The target is a bacterial winged helix-turn-helix domain-containing protein.

Target sequence: MQETIGMTAGLVWNYLNTNGPATTLKLKSALGISNSQLHLALGWLARENKIEITQLKHTCRISLGQ

Starting antibody Fv, with each chain numbered sequentially: VH: QVQLQESGPGLVKPSETLSLTCTVSGGSVSSRDYFWGWIRQPPGKGLEWIGSIYYRGLTYYNPSLKSRVTISVDTSKNQFSLKMNSMTAADTAVYYCARIDYISSSYSPFLISLYLQYWGQGTLVTVSS VL: QSALTQPPSVSGAPGQRVAISCTGSSANIGAGNDVHWYQQLPRTAPKLLIYGNSKRPSGVPDRFSGSQSGTSASLVITGLQPEDEADYFCQSSNNYTFHVVFGTGTKVTVL

A model of the two together, with the target as the first chain:
């Protein structure tokens, strides 16, 4: 369970590092992860100051932190 | 149970491309549970990680080698492969494939640590005229 | 990507204790990256010896132990045996980039 959060966090971080900012929908489809897995990982990454989450009208855009 | 076997040429000419394949038995290269990696060791020297491939073809490369390395997977043959361009004498080494396992880090359950559980026997690649 | 630093060699008589250090930095071992250890017998592939700082895979004798503190890790061999003569490598990984880094390697000689 915790390994899944850490794995997903690394997958998301690497995707953003390679491809730039992405929506949550794009991250799910590109990484083959569930909505639940993504949001737990985003919570962890945000807690660790690794990402910024920008609320858009119909989705969120995720980018690496400064 | 899991066995890894490297295959490919033992001799490569300078400037040419090395192509190696690792055949996996006793497990699936498409499993979400593992990364699959390439490591090299120049004769009498230390180990250097080249890169790894994960589920859905996601790849991770050593920054010092990234510009000339490609790792790929063939799920139908249960194999993963290494291509390394522009070979020089400095690339002479034993090349290993490995299964890379992950566990929760000792410092946080929300971080992972990677280690090389199973190694192939290694194949010597010599770069010479 | 910096290698982890190990002494080039250590030696001991049969039955003695030897320790191998693996020194990193605040950016790797000191940042919470676990350390793993491999034994490489002459002309063979490396074999996992210790993972997660201190865990032994099945089949590894309990005379091998690992620990980590601060920016360094240590592999200790007690009751040194002639078959322990090998090269030993430490290794860590980055929790986010998934990059793998090995130590410089230590040759253990049994006197």
């Amino acid at each position: 369970m915790q390994e899944t959060i850490g794995m997903t966090a690394g997958l998301v971080w690497n995707y953003l590092n390679t491809n730039g900012p992405a929506t949550t929908l794009k991250l799910k489809s590109a990484l083959g992860i569930s909505n639940s897995q993504l949001h737990l990982a985003l919570g962890w990454l945000a807690r660790e100051n690794k990402i910024e989450i920008t609320q858009l009208k119909h989705t969120c855009r995720i980018s690496l932190g400064q | 149970q899991v066995q890894l076997q490297e295959s490919g040429p033992g001799l490569v000419k300078p400037s040419e491309t090395l192509s190696l394949t690792c055949t996996v038995s006793g497990g699936s290269v498409s499993s979400r549970d593992y990364f699959w990696g390439w490591i090299r060791q120049p004769p009498g020297k230390g180990l250097e990680w080249i890169g790894s491939i994960y589920y859905r073809g996601l790849t991770y490369y050593n920054p010092s080698l990234k510009s000339r390395v490609t790792i790929s997977v063939d799920t139908s043959k249960n194999q993963f492969s290494l291509k390394m361009n522009s070979m020089t004498a400095a690339d002479t080494a034993v090349y290993y494939c490995a299964r890379i396992d992950y566990i929760s880090s000792s410092y946080s359950p929300f971080l992972i640590s990677l280690y090389l559980q199973y190694w192939g026997q290694g194949t010597l690649v010599t770069v010479s005229s | 990507q910096s290698a982890l630093t190990q002494p080039p060699s250590v030696s001991g008589a049969p039955g003695q204790r030897v320790a191998i250090s693996c020194t990193g930095s605040s950016a790797n071992i000191g940042a919470g990256n676990d350390v793993h250890w491999y034994q490489q017998l002459p002309r063979t592939a490396p074999k996992l010896l210790i993972y997660g700082n201190s865990k032994r895979p099945s089949g590894v004798p309990d005379r091998f132990s690992g620990s980590q503190s601060g920016t360094s890790a240590s592999l200790v061999i007690t009751g040194l045996q002639p078959e322990d003569e090998a090269d030993y490598f430490c290794q860590s990984s980055n929790n986010y980039t998934f990059h793998v880094v090995f130590g410089t390697g230590t040759k253990v000689t049994v006197l």

All structures and changes in binding described here come from computation, not from experiment.

The first trial combines heavy Y102F, which removes a hydroxyl from CDR-H3, with light F98I in CDR-L3. Heavy Y102 rests on the target's M7, while light F98 covers M7, G10 and L11 along a target helix. The modelled interaction gets weaker, and the variant cannot be placed with confidence. Isoleucine may cover that helix less well than a flat ring, but the two changes cannot be separated here.

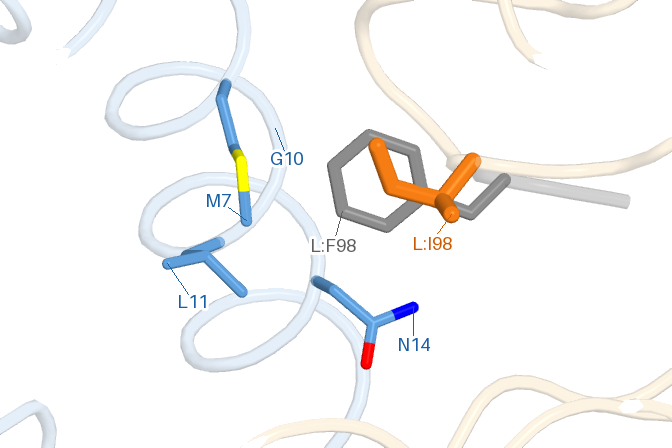
Light F98I beside target M7, G10, L11 and N14, with the old side chain gray, the new one orange and the target's residues blue. The close-ups each come from a single predicted structure, whose polar contacts are dashed; the discussion ignores those that don't recur across predictions.

Again from the starting design, trial 2 pairs heavy R56Q with light F98N. Heavy R56, in CDR-H2, hydrogen bonds to the backbone of target S29 and lies against G32, and light F98 sits on the M7 helix. The modelled interaction becomes much weaker, with no reliable binding position. A small amide probably suits that nonpolar surface poorly, though the loss of arginine's reach could also contribute.

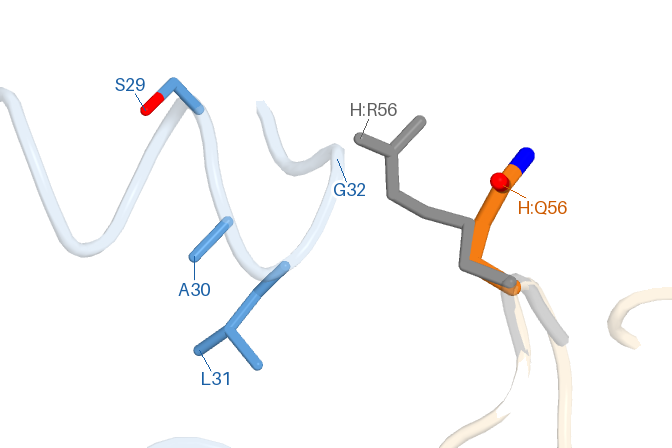
Heavy R56Q, with the variant overlaid on the earlier design's pose, near target S29, A30, L31 and G32.

Trial 3 makes heavy P109L, replacing a CDR-H3 proline that leans on the target's Q2. The modelled interaction is essentially unchanged, and the starting design stays in place. The leucine finds no lasting partner, which suggests that the contact with Q2 is worth little.

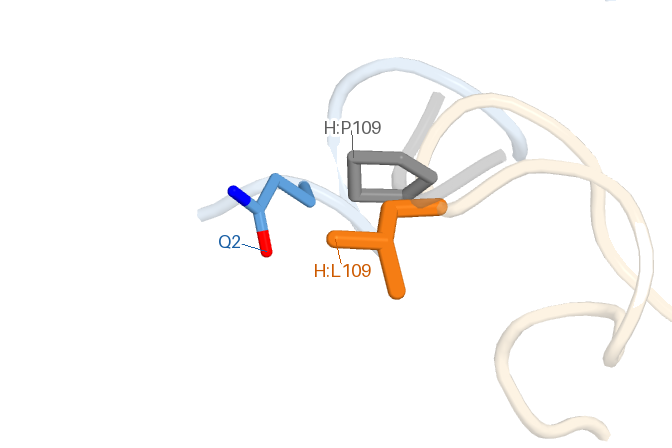
Heavy P109L next to target Q2.

In trial 4, heavy S104L comes with light N95S. The backbone of heavy S104 hydrogen bonds to target E3, and light N95 only grazes target G10. The modelled interaction gets much stronger, making this the best design so far, and both changes carry forward. Heavy L104 now rests on target T4, and light S95 brushes G6 and G10. Heavy R32 gains a salt bridge to target E3, and heavy D33 and Y102 reach M1, while heavy P109 and F110 leave Q2. The target's N-terminal loop seems to be better held, although neither change can be credited alone.

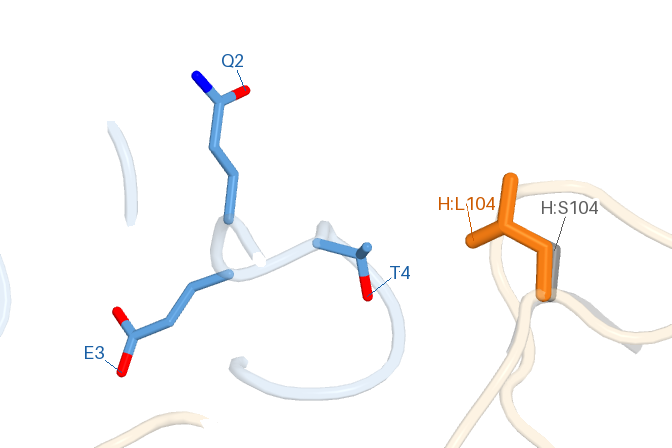
Heavy S104L alongside target Q2, E3 and T4.

Trial 5 tests light H99R, at a CDR-L3 position with no consistent contact with the target. The modelled interaction strengthens, and the arginine joins the best design so far. It makes no consistent contact either, so the contacts do not explain the gain. An effect on loop shape or overall charge is possible.

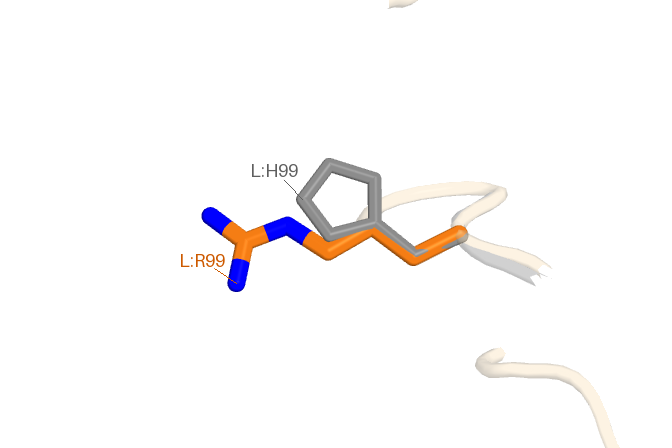
Light H99R, with no target residue near enough to be drawn.

Two aromatic residues grow in trial 6, through heavy F110Y and light F98W. Heavy F110 lies against target I5 and W44, and light F98 against M7, G10 and L11. The result is a much weaker modelled interaction, and the complex has no dependable arrangement. Both sites may be closely fitted to phenylalanine, but either the added hydroxyl or the larger ring could account for the loss.

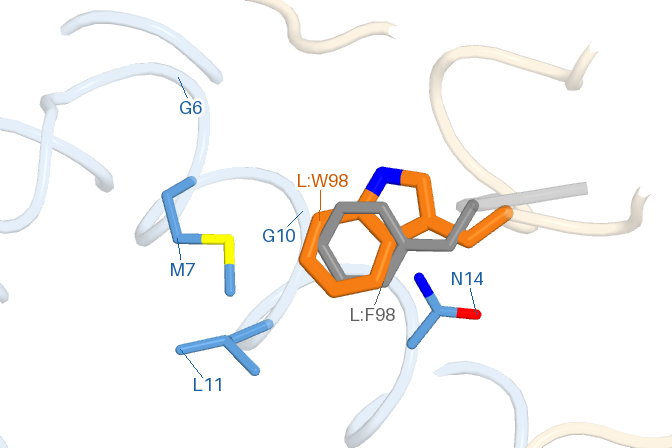
Light F98W among target G6, M7, G10, L11 and N14.

Trial 7 makes heavy R32Q in CDR-H1. The arginine forms the salt bridge with target E3 and a hydrogen bond to the backbone of G32. The modelled interaction weakens sharply. Glutamine gives up both, instead touching target M1 and hydrogen bonding to its backbone. Being shorter and neutral, it apparently cannot replace a side chain that links two separate target loops.

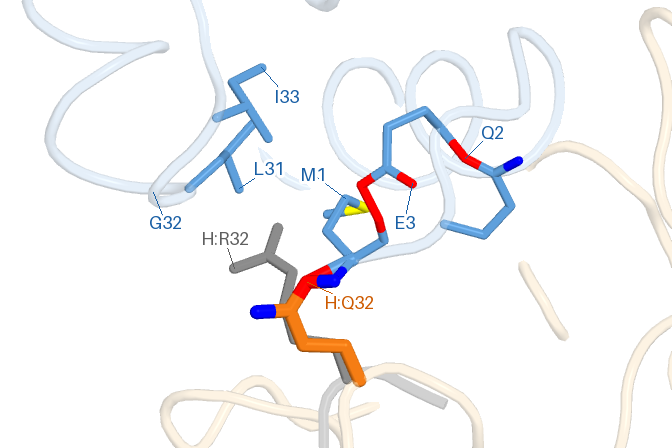
Heavy R32Q with target M1, Q2, E3, L31, G32 and I33.

Trial 8 moves a negative charge from CDR-L1 to CDR-L3 with light D34N and light N94D. Neither original residue keeps contact with the target. The modelled interaction gets much weaker. The new residues also stay clear of the target, but light F98 loses target M7, heavy S108 meets W44, and heavy F110 gains a backbone-to-backbone hydrogen bond with G6. These shifts do not clearly explain so large a loss, though the original pair may help position the binding loops.

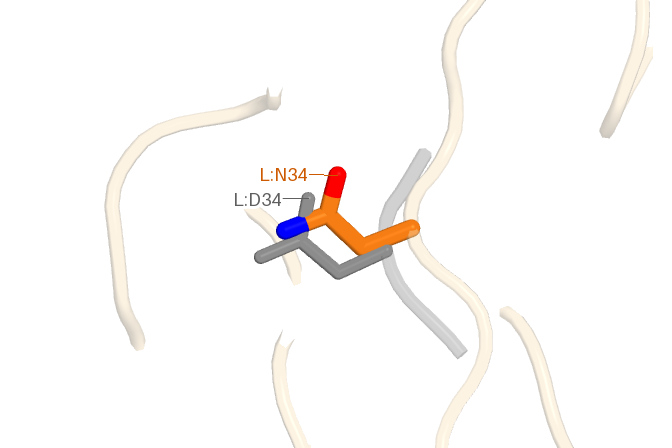
Light D34N, with no target residue close enough to show.

Light S95I is the only change in trial 9. The serine skims G6 and G10 on the target helix. With isoleucine, the modelled interaction is far weaker and the placement of the binder becomes uncertain. Glycines let a partner approach a helix closely, so there is probably too little room here for a bulky branched side chain.

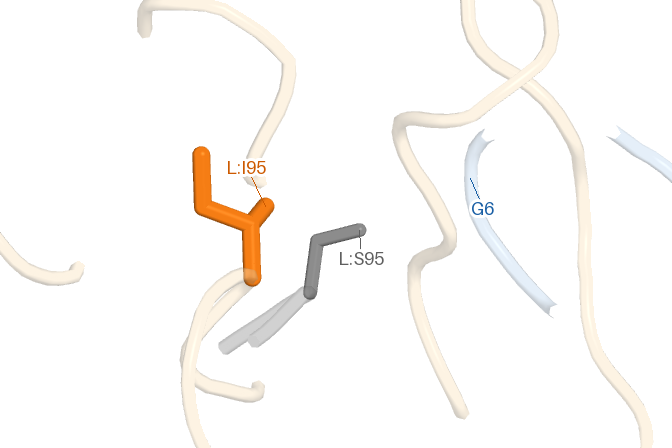
Light S95I near target G6, with the variant superimposed on the earlier design's pose.

Trial 10 joins heavy Y60D with heavy L104Y. Heavy Y60, in CDR-H2, rests on target N14, and heavy L104 on T4. The modelled interaction falls to a much weaker level, and no trustworthy complex emerges. Aspartate replaces a broad ring with a short charged group, while tyrosine may be too large beside T4. Either could be responsible.

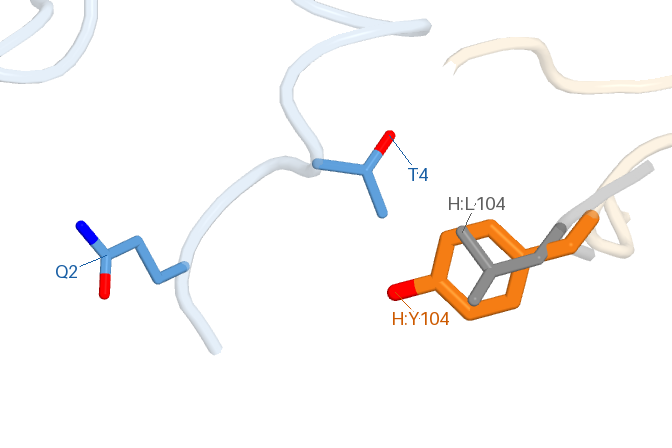
Heavy L104Y beside target Q2 and T4.

Trial 11 tries heavy F110L on its own, at the ring that contacts target I5 and W44. The modelled interaction becomes much weaker, and the binder has no well-defined position. Leucine is still hydrophobic, so the site probably depends on the size and flat shape of phenylalanine. That also fits the earlier loss with tyrosine, although that change was not tested alone.

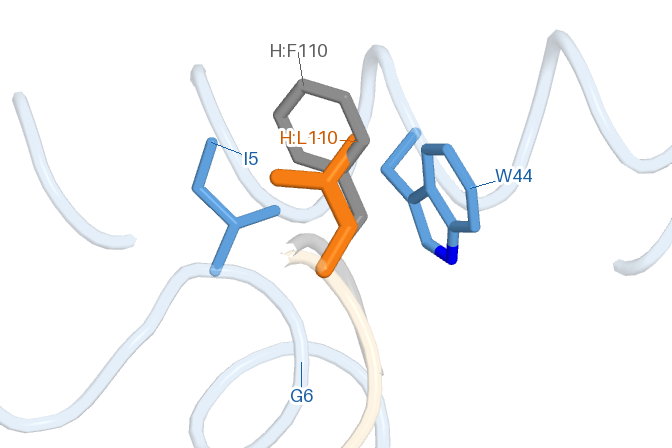
Heavy F110L with target I5, G6 and W44.

The next residues in CDR-H3 change in trial 12, as heavy L111W and heavy I112V. Heavy L111 lightly touches target G6 and W44, and heavy I112 sits against G6 and M7. A much weaker modelled interaction follows, without a convincing placement. Tryptophan may crowd the helix, or valine may leave a gap over M7, and this trial cannot tell which.

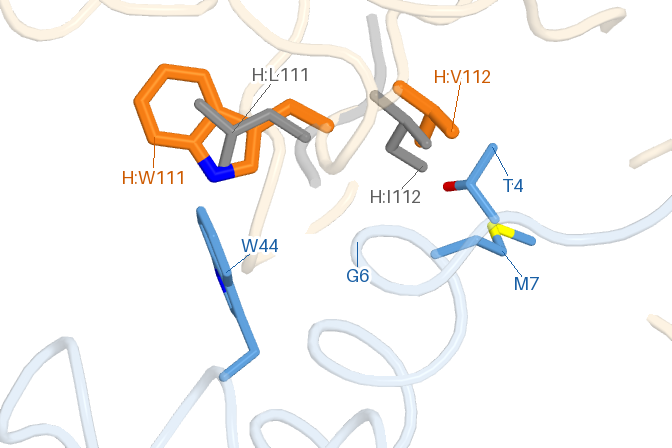
Heavy I112V and L111W near target T4, G6, M7 and W44.

Trial 13 pairs heavy L58Y with light S95T. Heavy L58, in CDR-H2, contacts target L31, while light S95 skims G6 and G10. The modelled interaction gets weaker. The tyrosine keeps L31 and adds a hydrogen bond to the backbone of target A30, but heavy R56 comes away from G32. The threonine touches the same glycines as serine did. Its branch may fit poorly, as inferred for isoleucine, or the tyrosine may disturb its neighbours.

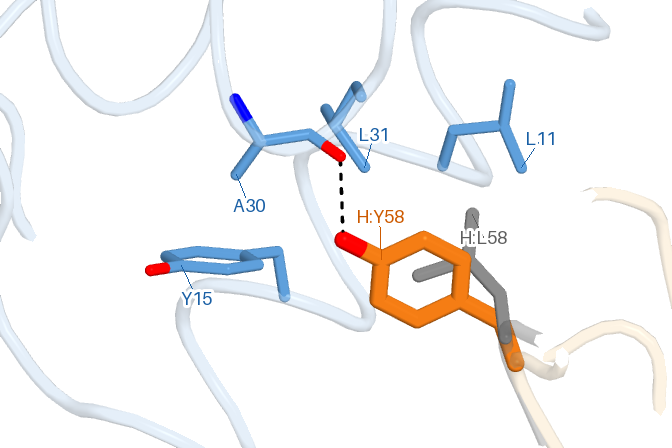
Heavy L58Y with target L11, Y15, A30 and L31.

In trial 14, heavy G57D accompanies heavy L58M. The glycine has no regular contact with the target, and the leucine lies on target L31. The modelled interaction gets stronger, so both changes enter the best design so far. Methionine keeps the L31 contact, and aspartate stays off the target. Heavy R32 gains a hydrogen bond to the backbone of target L31, while heavy R56 lets go of S29 and G32. A flexible methionine may fit better, or aspartate may reshape CDR-H2, but their effects are not separated.

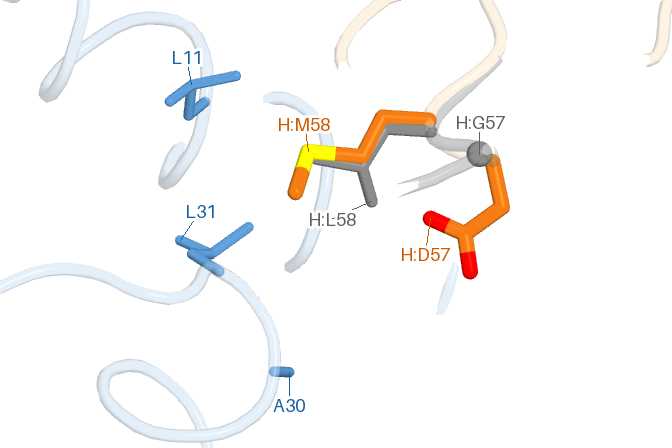
Heavy L58M and G57D near target L11, A30 and L31.

Trial 15 makes heavy R32S, replacing the arginine that now hydrogen bonds to the backbone of target L31. The modelled interaction weakens. Serine holds no steady contact, heavy M58 shifts from target L31 to L11, and the backbone of heavy F110 loses a hydrogen bond to W44. Heavy R56 picks up the backbones of target S29 and A30, apparently without making up the difference. As with glutamine, the likely shortfall is arginine's long, positively charged reach.

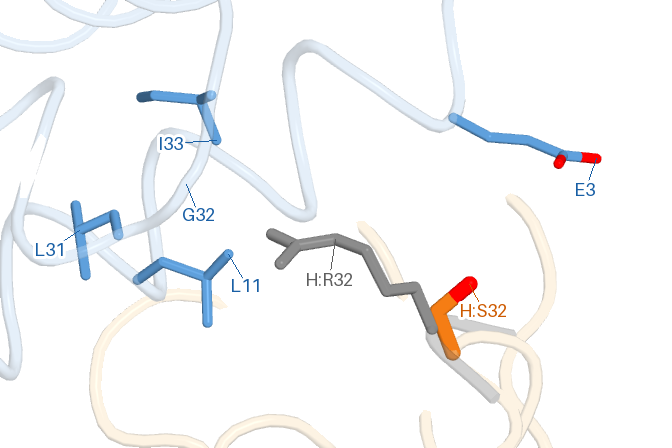
Heavy R32S with target E3, L11, L31, G32 and I33.

Trial 16 returns to light F98I, this time alone, at the ring covering target M7, G10 and L11. The modelled interaction is much weaker. The binder adopts a different pose, in which the isoleucine touches target N14 instead. This isolates a loss at light position 98 and suggests that the phenylalanine sets the binder's position on the helix, consistent with the paired trials of isoleucine, asparagine and tryptophan.

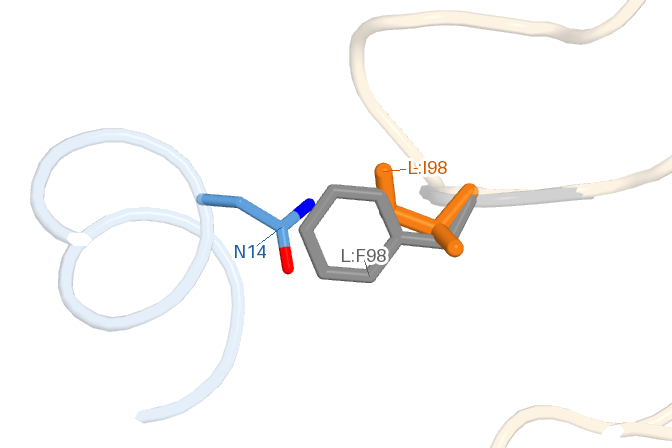
Light F98I near target N14, with the old binder overlaid on the new pose.

Trial 17 tests heavy Y102K. In the best design so far, the tyrosine lies against target M1 and M7 and hydrogen bonds to the backbones of M1 and Q2. The modelled interaction gets far weaker. Lysine retains only the M7 contact. A ring with a hydroxyl can offer both nonpolar surface and hydrogen bonding, which probably secures the target's N-terminus better than a flexible charged chain.

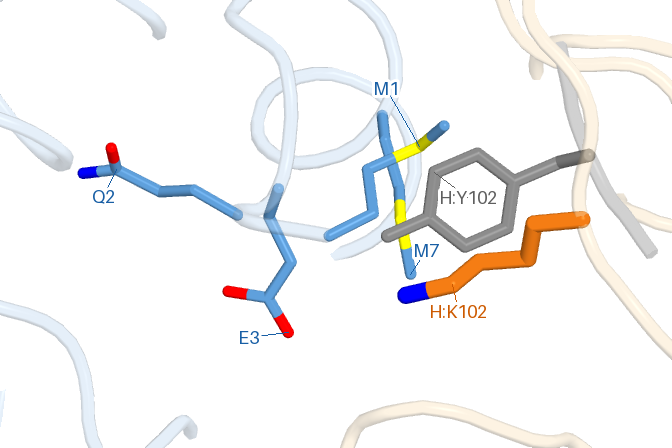
Heavy Y102K beside target M1, Q2, E3 and M7.

Trial 18 combines heavy Y60V with heavy I103L, whose original side chains rest on target N14 and M1 respectively. The modelled interaction ends up weaker. Valine only just reaches N14, and leucine does not hold M1. Heavy M58 leaves target L31, heavy R32 switches from the L31 backbone to that of G32, and heavy R56 bonds to the backbones of S29 and A30. Reduced packing at either changed position could explain the loss.

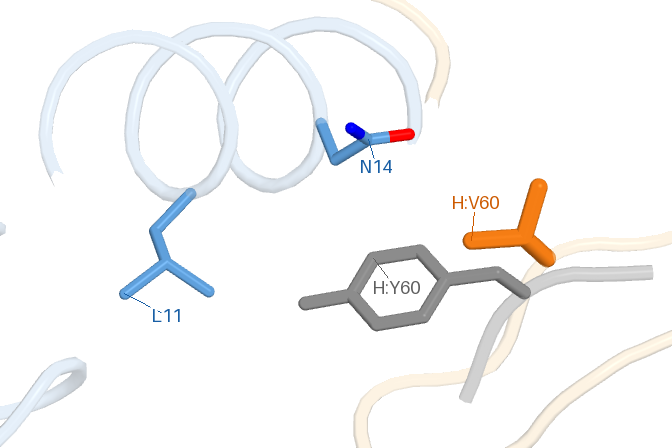
Heavy Y60V near target L11 and N14.

The best design overall comes from trial 14 and carries heavy G57D, L58M and S104L with light N95S and H99R. Its modelled interaction is much stronger than that of the starting design, and its interface is predicted with confidence.

Final sequence: VH: QVQLQESGPGLVKPSETLSLTCTVSGGSVSSRDYFWGWIRQPPGKGLEWIGSIYYRDMTYYNPSLKSRVTISVDTSKNQFSLKMNSMTAADTAVYYCARIDYILSSYSPFLISLYLQYWGQGTLVTVSS VL: QSALTQPPSVSGAPGQRVAISCTGSSANIGAGNDVHWYQQLPRTAPKLLIYGNSKRPSGVPDRFSGSQSGTSASLVITGLQPEDEADYFCQSSNSYTFRVVFGTGTKVTVL

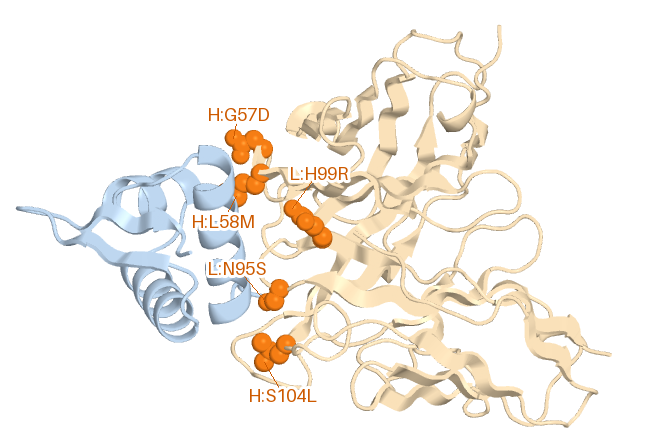
The whole final complex, with the target pale blue, the binder pale orange and the side chains that differ from the start as orange spheres.

On this target, the predictions favor close nonpolar packing around the helix bearing M7, G10 and L11. Light F98 covers that face, joined by heavy F35, Y54 and I112, while heavy F110 meets target I5 and W44. Light Y96 extends the interface to target W13, N14, W44, L45 and K50, and light T97 adds to W13, though neither is varied here. The single changes most clearly support phenylalanine at light 98 and heavy 110, tyrosine at heavy 102 for the target's N-terminus, arginine at heavy 32 for the region around target L31 and G32, and a small residue at light 95 beside the target's glycines.

Light R99 is also favored, for reasons the contacts leave open. Leucine at heavy 104 against target T4, methionine at heavy 58 against L31, aspartate at heavy 57 and the retention of heavy Y60 against N14 have support only from paired changes. Heavy 109 appears tolerant, at least of leucine. The predictions argue against swapping the central rings for aliphatic or charged side chains, shortening heavy R32, adding bulk near target G6 and G10, or treating light D34 and N94 as free to change simply because they lie off the interface.